# An antibody interface with fumarase D

An arginine in a loop of *Salmonella typhi* fumarase D is held between the heavy and light chains of a designed antibody Fv. Every structure and outcome described here comes from computation, not measurement.

Target sequence: MTKPTKDDELYREMCRVVGKVVLEMRDLGQEPKYIVIAGVLRTALANQRIQRSALEKQAMETVINALARS

Starting Fv: VH: QVQLVQSGAEVKKPGASVKVSCKASGYNFTEYTLNWMRQAPGQGLEWMGWILLSDDRKTYADKFQGRVTFTLDTSISTAYMELSRLRSDDTAVYYCARDSLTFIGGPLDYWGQGTLVTVSS VL: DVVMTQSPLSLPVTLGQPASISCRSSQSQLPGGFLSRMHWYLQKPGQSPQLLIYLASHRASGVPDRFSGSGSGTDFTLKISRVEAEDVGVYYCMQYGPKTDTFGQGTKLEIK

This is the structural model for those sequences.
């Protein structure tokens, strides 16, 4: 059994965040286009009512950057 | 079932303070924010602010800054709103409501029954 | 800060007829208008407000399908296809901002 690295933890958190957004968007009948996912994540990061761990915040930012370049 | 039960009606004199409670049940109280609103007789809803338990974050609407204080007692899943230096135009029904905090952006999905505060000279 | 303007403020309607309520935001906090964090609440006489429509167009649990919401960005509409007596009350739109919430003035729907 290998220990998860910080990069592995970050990647898992990125997957969790994307999965949650896409499933919420599906429930709302929204197509999960890259620009829309990135927009949802930017809006969620700006929400001051939510405390986020440093890992989750980093994951969200990394996904935004990755999706904005594709 | 999610419920928000508020304290009973209050009658106050100008210059006094009032403390309204909002007791939560049916969910993990510390995972959500609570919002406070009020509604003067015959008037619309007015947002007063919110409180997040986990890091003691609070936001007060500018109109109430300096007069309103939000506090929590997690041992009894209860939130409090205290309004000081009461004036007659503070007469209103005061509401608490839970922010659903969905990832996309949550509505206020559950509301307390309201607490009438009457300020009379 | 955001201002939410509802129109009309008073809406007398004949039973069985359609009704339409408009809500306009002075500015959008949404990226490119893709998501509308705007919600509708109904306050029936003598009751606390209840969630009716969330995210501009999604009915809350238990809300009849004669209610529908639409719009994006700054212009939003709530429609009732056939008004029933139980629909009487005050309708509020609310914009969910990154720090603050803003209610419209309310639209009082009554049967004439």
């Amino acid at each position: 059994m290998t220990k998860p690295t910080k990069d592995d933890e970050l990647y898992r958190e990125m997957c969790r965040v994307v999965g949650k957004v896409v499933l919420e968007m599906r429930d709302l009948g929204q197509e999960p286009k890259y620009i829309v996912i990135a927009g949802v994540l930017r809006t969620a990061l700006a929400n001051q009512r939510i405390q986020r761990s440093a890992l989750e915040k980093q994951a969200m930012e990394t996904v935004i950057n990755a999706l904005a370049r594709s | 079932q999610v419920q928000l039960v508020q304290s009973g009606a209050e009658v106050k004199k100008p210059g006094a303070s009032v403390k309204v409670s909002c007791k939560a049940s049916g969910y993990n109280f510390t995972e959500y924010t609570l919002n406070w609103m009020r509604q003067a007789p015959g008037q619309g809803l007015e947002w007063m602010g919110w409180i997040l338990l986990s890091d003691d974050r609070k936001t007060y609407a500018d109109k109430f800054q300096g007069r309103v204080t939000f506090t929590l007692d997690t041992s009894i899943s209860t939130a409090y709103m205290e309004l000081s230096r009461l004036r007659s135009d503070d007469t209103a029904v005061y509401y608490c409501a839970r922010d659903s905090l969905t990832f996309i952006g949550g509505p206020l999905d559950y509301w307390g029954q309201g607490t009438l505060v009457t300020v009379s000279s | 800060d955001v201002v939410m303007t509802q129109s009309p403020l008073s809406l007398p309607v004949t039973l069985g007829q359609p009704a339409s309520i408009s809500c306009r935001s002075s500015q959008s906090q949404l990226p490119g208008g893709f998501l509308s964090r705007m919600h509708w609440y109904l306050q029936k006489p003598g009751q606390s407000p209840q969630l009716l429509i969330y995210l501009a167009s999604h009915r809350a649990s238990g809300v009849p399908d004669r209610f529908s919401g639409s719009g994006s960005g700054t212009d939003f509409t709530l429609k009732i296809s056939r008004v029933e007596a139980e629909d009487v009350g005050v309708y509020y739109c609310m914009q969910y901002g990154p720090k603050t919430d803003t209610f419209g003035q309310g639209t009082k729907l009554e049967i004439k």

H: and L: mark the binder's heavy and light chains, each numbered sequentially, and target residues have no prefix. At the start, that arginine, R49, forms salt bridges with H:D99 and L:D101, while H:F103 and H:I104 lie against the target's helices. Each candidate is compared with the baseline, the best design so far.

## The CDR3 loops and their surroundings

What does H:L101R/H:T102S/H:F103Y do in CDR-H3?

It is expected to enhance affinity and becomes the baseline. H:Y103 keeps the phenylalanine's contacts with V17, K20, V21 and M60, extends to L41 and R52, and hydrogen-bonds to E56. H:R101 trades leucine's contact with R49 for I50 and a hydrogen bond to the Q51 backbone, though it approaches the likewise positive R52. H:S102, like the threonine, only grazes E24. The tyrosine plausibly suits this partly polar pocket, but the replacements share the credit.

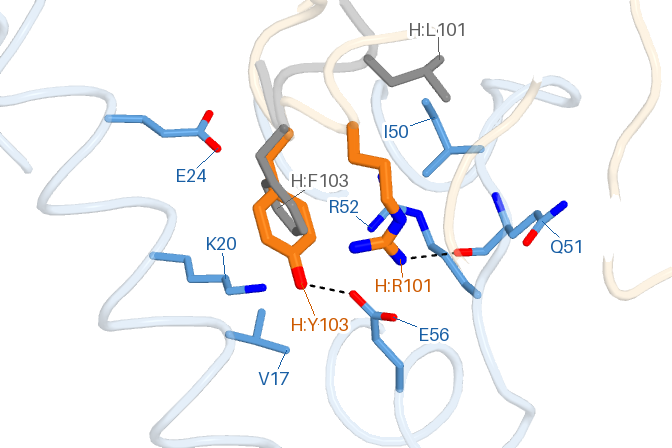
H:F103Y and H:L101R near V17, K20, E24, Q51, R52 and E56, with old side chains gray, new ones orange and target residues blue. The close-ups each come from a single predicted structure, whose polar contacts are dashed; a bond that most other predictions lack is treated as absent in the text.

How does L:D101Q in CDR-L3 fare?

Predicted affinity is about the same, so the baseline stays. The salt bridge with R49 gives way to a hydrogen bond and packing, suggesting that a neutral polar partner suffices while H:D99 supplies a negative charge.

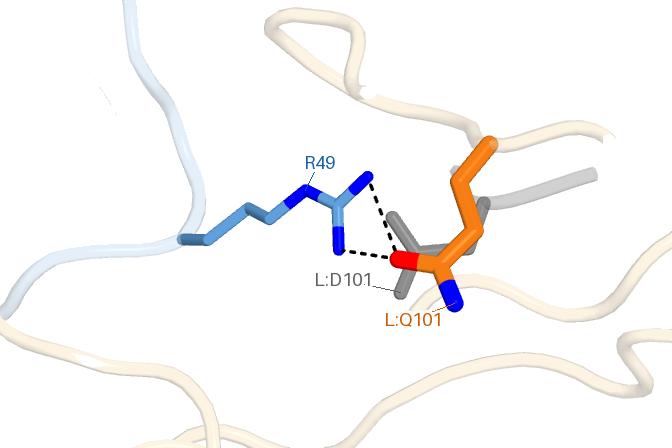
L:D101Q beside R49.

What follows from H:D99E/L:M38L/L:H58N?

This candidate is expected to be a slightly stronger binder and is carried forward. The longer H:E99 retains the R49 salt bridge, L:N58 touches D27 where histidine touched L28, and neither L:M38 nor L:L38 steadily meets the target. H:Y103 also gains A44, but no single change clearly explains the result.

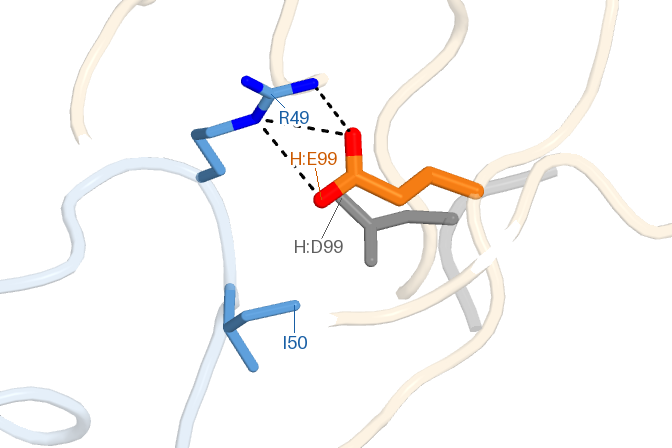
H:D99E beside R49 and I50.

## CDR-L1 and the helical face

What happens with L:L35Y in CDR-L1?

The predicted effect is slightly positive, and the tyrosine joins the baseline. Leucine makes no lasting target contact, whereas the larger ring reaches L28 and V40, probably covering more of their hydrophobic surface.

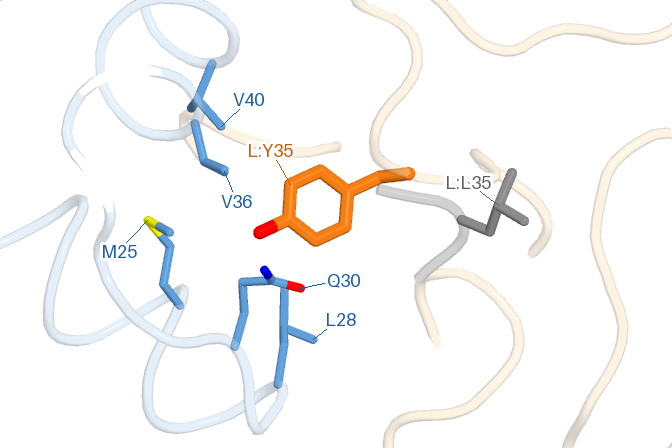
L:L35Y among M25, L28, Q30, V36 and V40.

How does H:G105P/L:G33N/L:F34L compare?

It is expected to reduce affinity and is set aside. L:L34 keeps the V36 contact and adds G39, V40 and a backbone hydrogen bond to Q30. The former glycine positions still offer almost no contact, and H:R101 loses its bond to Q51. Replacing the glycines may restrict useful loop shapes.

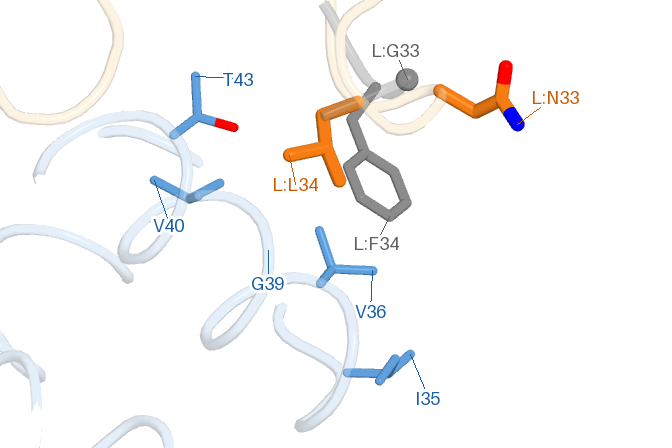
L:F34L and L:G33N near V36, G39 and V40.

What comes of H:T33P/L:Y35L/L:N58Y?

A weaker binder is expected, so the baseline stands. Proline cannot reproduce the hydrogen bond from H:T33 to the R49 backbone, and restoring L:L35 gives up the ring's packing against L28 and V40. L:Y58 touches L28, as the baseline's asparagine now does, and adds a hydrogen bond to Q30 that apparently cannot compensate.

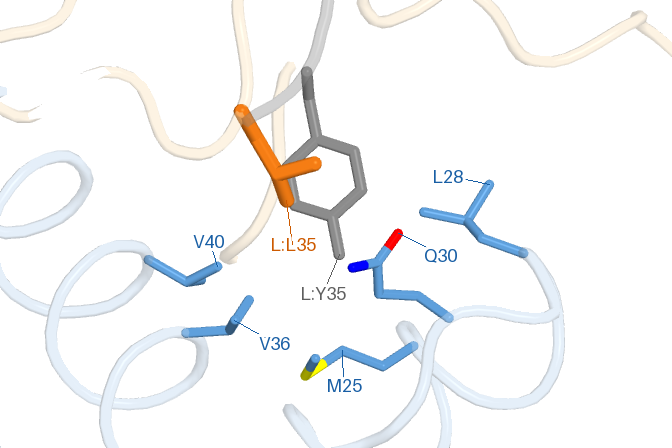
L:Y35L near L28, Q30 and V40.

## The heavy-chain loops and the helix pocket

What is the effect of H:L52E/H:S102K/L:P98S?

The predicted effect is negative, and none is kept. H:E52 loses leucine's contacts with R49, I50 and Q51. H:K102 lies against K20 and bonds to E24 and R52 through its backbone, replacing serine's hydrogen bond to E24, while L:S98 remains peripheral. The binder also shifts on the target, which obscures the cause.

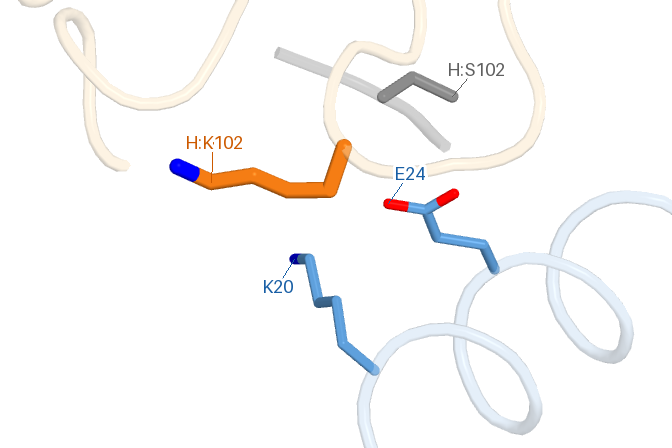
H:S102K beside K20 and E24.

What does H:Y103F do alone?

It is expected to reduce affinity slightly, so tyrosine stays. Phenylalanine preserves most of the pocket contacts but loses A44 and the hydrogen bond to E56. The hydroxyl therefore seems to add a modest benefit to the ring's packing.

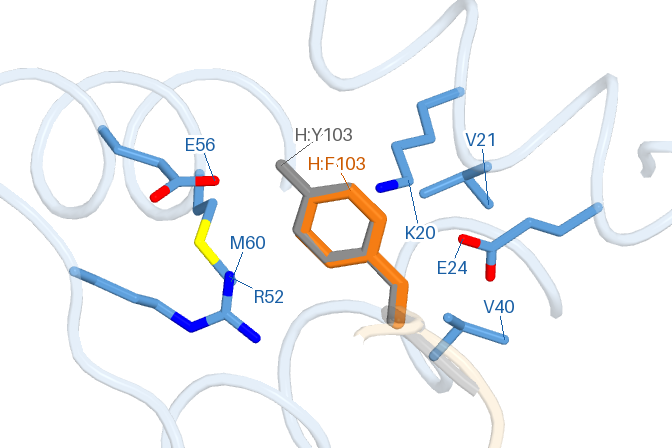
H:Y103F among K20, V21, E24, R52, E56 and M60.

## The R49 loop and neighboring helices

How does H:L52N/L:F34L/L:T100P fare?

It is expected to be a far weaker binder and is dropped. H:N52 hydrogen-bonds to the R49 backbone but gives up I50 and Q51. L:L34 still touches V36, and L:P100 loses threonine's faint contact with R49. Proline might distort CDR-L3, but the contacts alone do not explain so large a change.

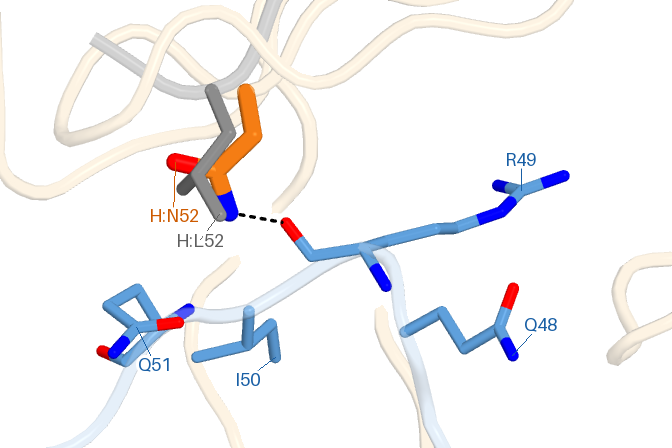
H:L52N beside Q48, R49, I50 and Q51.

What about H:T33W/L:F34Y/L:R37Y?

These replacements are expected to reduce affinity and are not retained. H:W33 rests against R49 without threonine's hydrogen bond. L:Y34 leaves V36 for G39 and R42, and L:Y37 bonds to the backbones of T43 and N47, residues that arginine only skims. The binder shifts, perhaps to accommodate the added bulk, and H:L52 loses I50 and Q51.

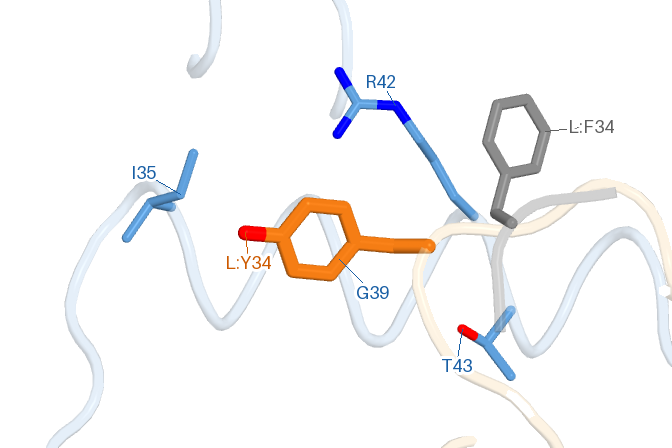
L:F34Y near I35, G39, R42 and T43, with the old binder laid onto the new pose.

What does H:L52N do by itself?

Predicted affinity is essentially unchanged, and the baseline keeps leucine. A hydrogen bond to the R49 backbone replaces packing along R49, I50 and Q51. The large penalty for H:L52N/L:F34L/L:T100P thus probably arises from its light-chain replacements or from the combination.

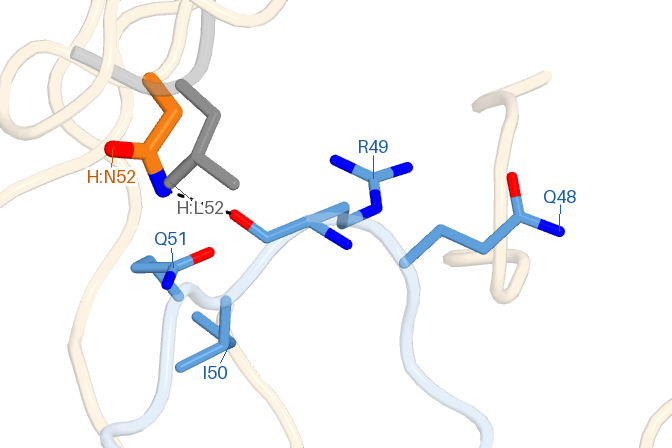
H:L52N alongside the loop from Q48 to Q51.

How does H:S102R/L:Y54V/L:G97D compare?

The predicted effect is neutral, leaving the baseline in place. H:R102 leans against E24 instead of hydrogen-bonding to it, framework residue L:V54 loses only marginal contacts, and L:D97 keeps glycine's backbone bond to R49. Neither new charge forms a salt bridge, which may explain the lack of gain.

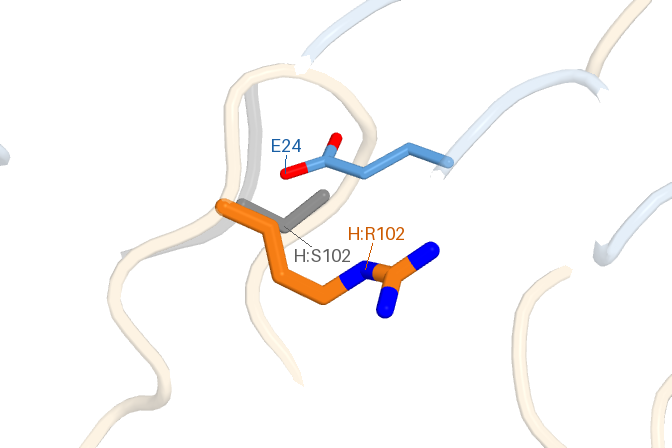
H:S102R beside E24.

What follows from L:R37L?

A slightly weaker binder is expected, so arginine remains. Its light contact with T43 and N47 disappears, and elsewhere H:I104 loses its packing and backbone hydrogen bond with E24. The arginine may act indirectly, by helping to position CDR-H3.

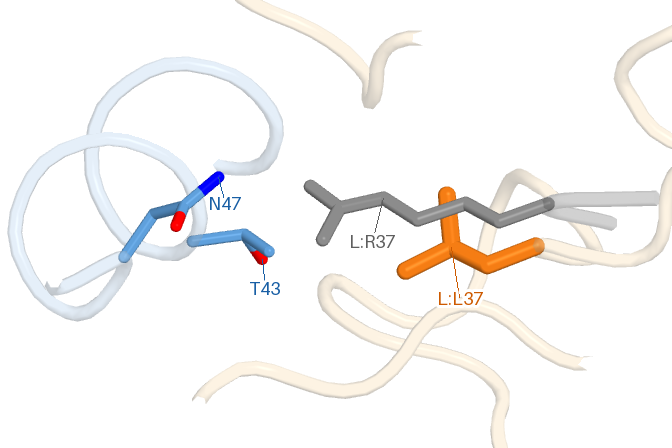
L:R37L near T43 and N47.

What happens with H:T33V in CDR-H1?

It is expected to reduce affinity and is not kept. Valine is about the size of threonine and touches R49, but has no hydroxyl to bond with its backbone. That bond probably matters, since the proline and tryptophan candidates also lack it. H:N35 loses its bond to R49 too, but it does so with the neutral H:L52N as well.

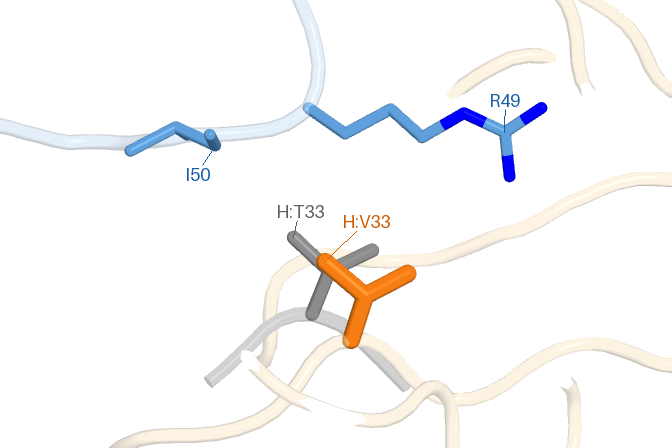
H:T33V beside R49 and I50.

What is the effect of L:F34L/L:R37Y/L:Y96F?

The predicted effect is negative, and the baseline holds. L:F96 touches N47 and R49 but cannot make tyrosine's hydrogen bond to N47. L:L34 moves from V36 to Q30, L:Y37 settles against T43, and H:R57 loses its bond to the Q48 backbone. A looser hold on this loop is plausible, though no replacement is isolated.

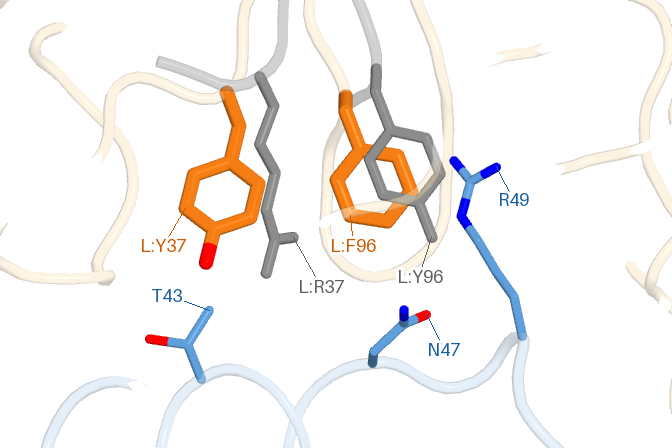
L:Y96F and L:R37Y near T43, N47 and R49.

## The whole interface

The best design carries H:D99E/H:L101R/H:T102S/H:F103Y and L:L35Y/L:M38L/L:H58N. It is expected to be a far stronger binder than the starting Fv, and its interface is predicted with moderate confidence.

Final Fv: VH: QVQLVQSGAEVKKPGASVKVSCKASGYNFTEYTLNWMRQAPGQGLEWMGWILLSDDRKTYADKFQGRVTFTLDTSISTAYMELSRLRSDDTAVYYCARESRSYIGGPLDYWGQGTLVTVSS VL: DVVMTQSPLSLPVTLGQPASISCRSSQSQLPGGFYSRLHWYLQKPGQSPQLLIYLASNRASGVPDRFSGSGSGTDFTLKISRVEAEDVGVYYCMQYGPKTDTFGQGTKLEIK

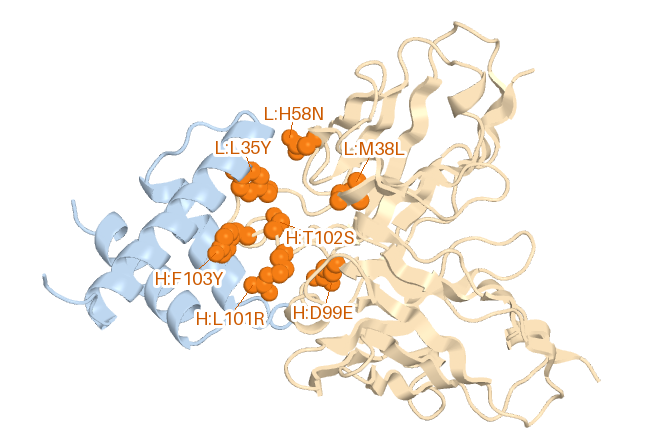
The final complex, with the target pale blue, the binder pale orange and side chains that differ from the start shown as orange spheres.

The predictions favor surrounding R49 with polar and aromatic partners: an acid at H:E99, a small hydroxyl-bearing side chain at H:T33, and the rings of H:W50 and L:Y96. Nearby, L:D101 tolerates glutamine and H:L52 tolerates asparagine.

On the helices, they favor a ring at H:Y103, preferably with a hydroxyl for E56, and hydrophobic cover over L28 and V40 from H:I104 and L:Y35. The CDR-H3 backbone supplies hydrogen bonds to E24, while H:R101 forms a salt bridge with E56 in the final model.

They argue against removing the hydroxyl of H:T33 and, more mildly, against leucine in place of L:R37. Introducing loop prolines or replacing L:F34 also accompanies weaker predicted binding, although those changes occur only alongside others.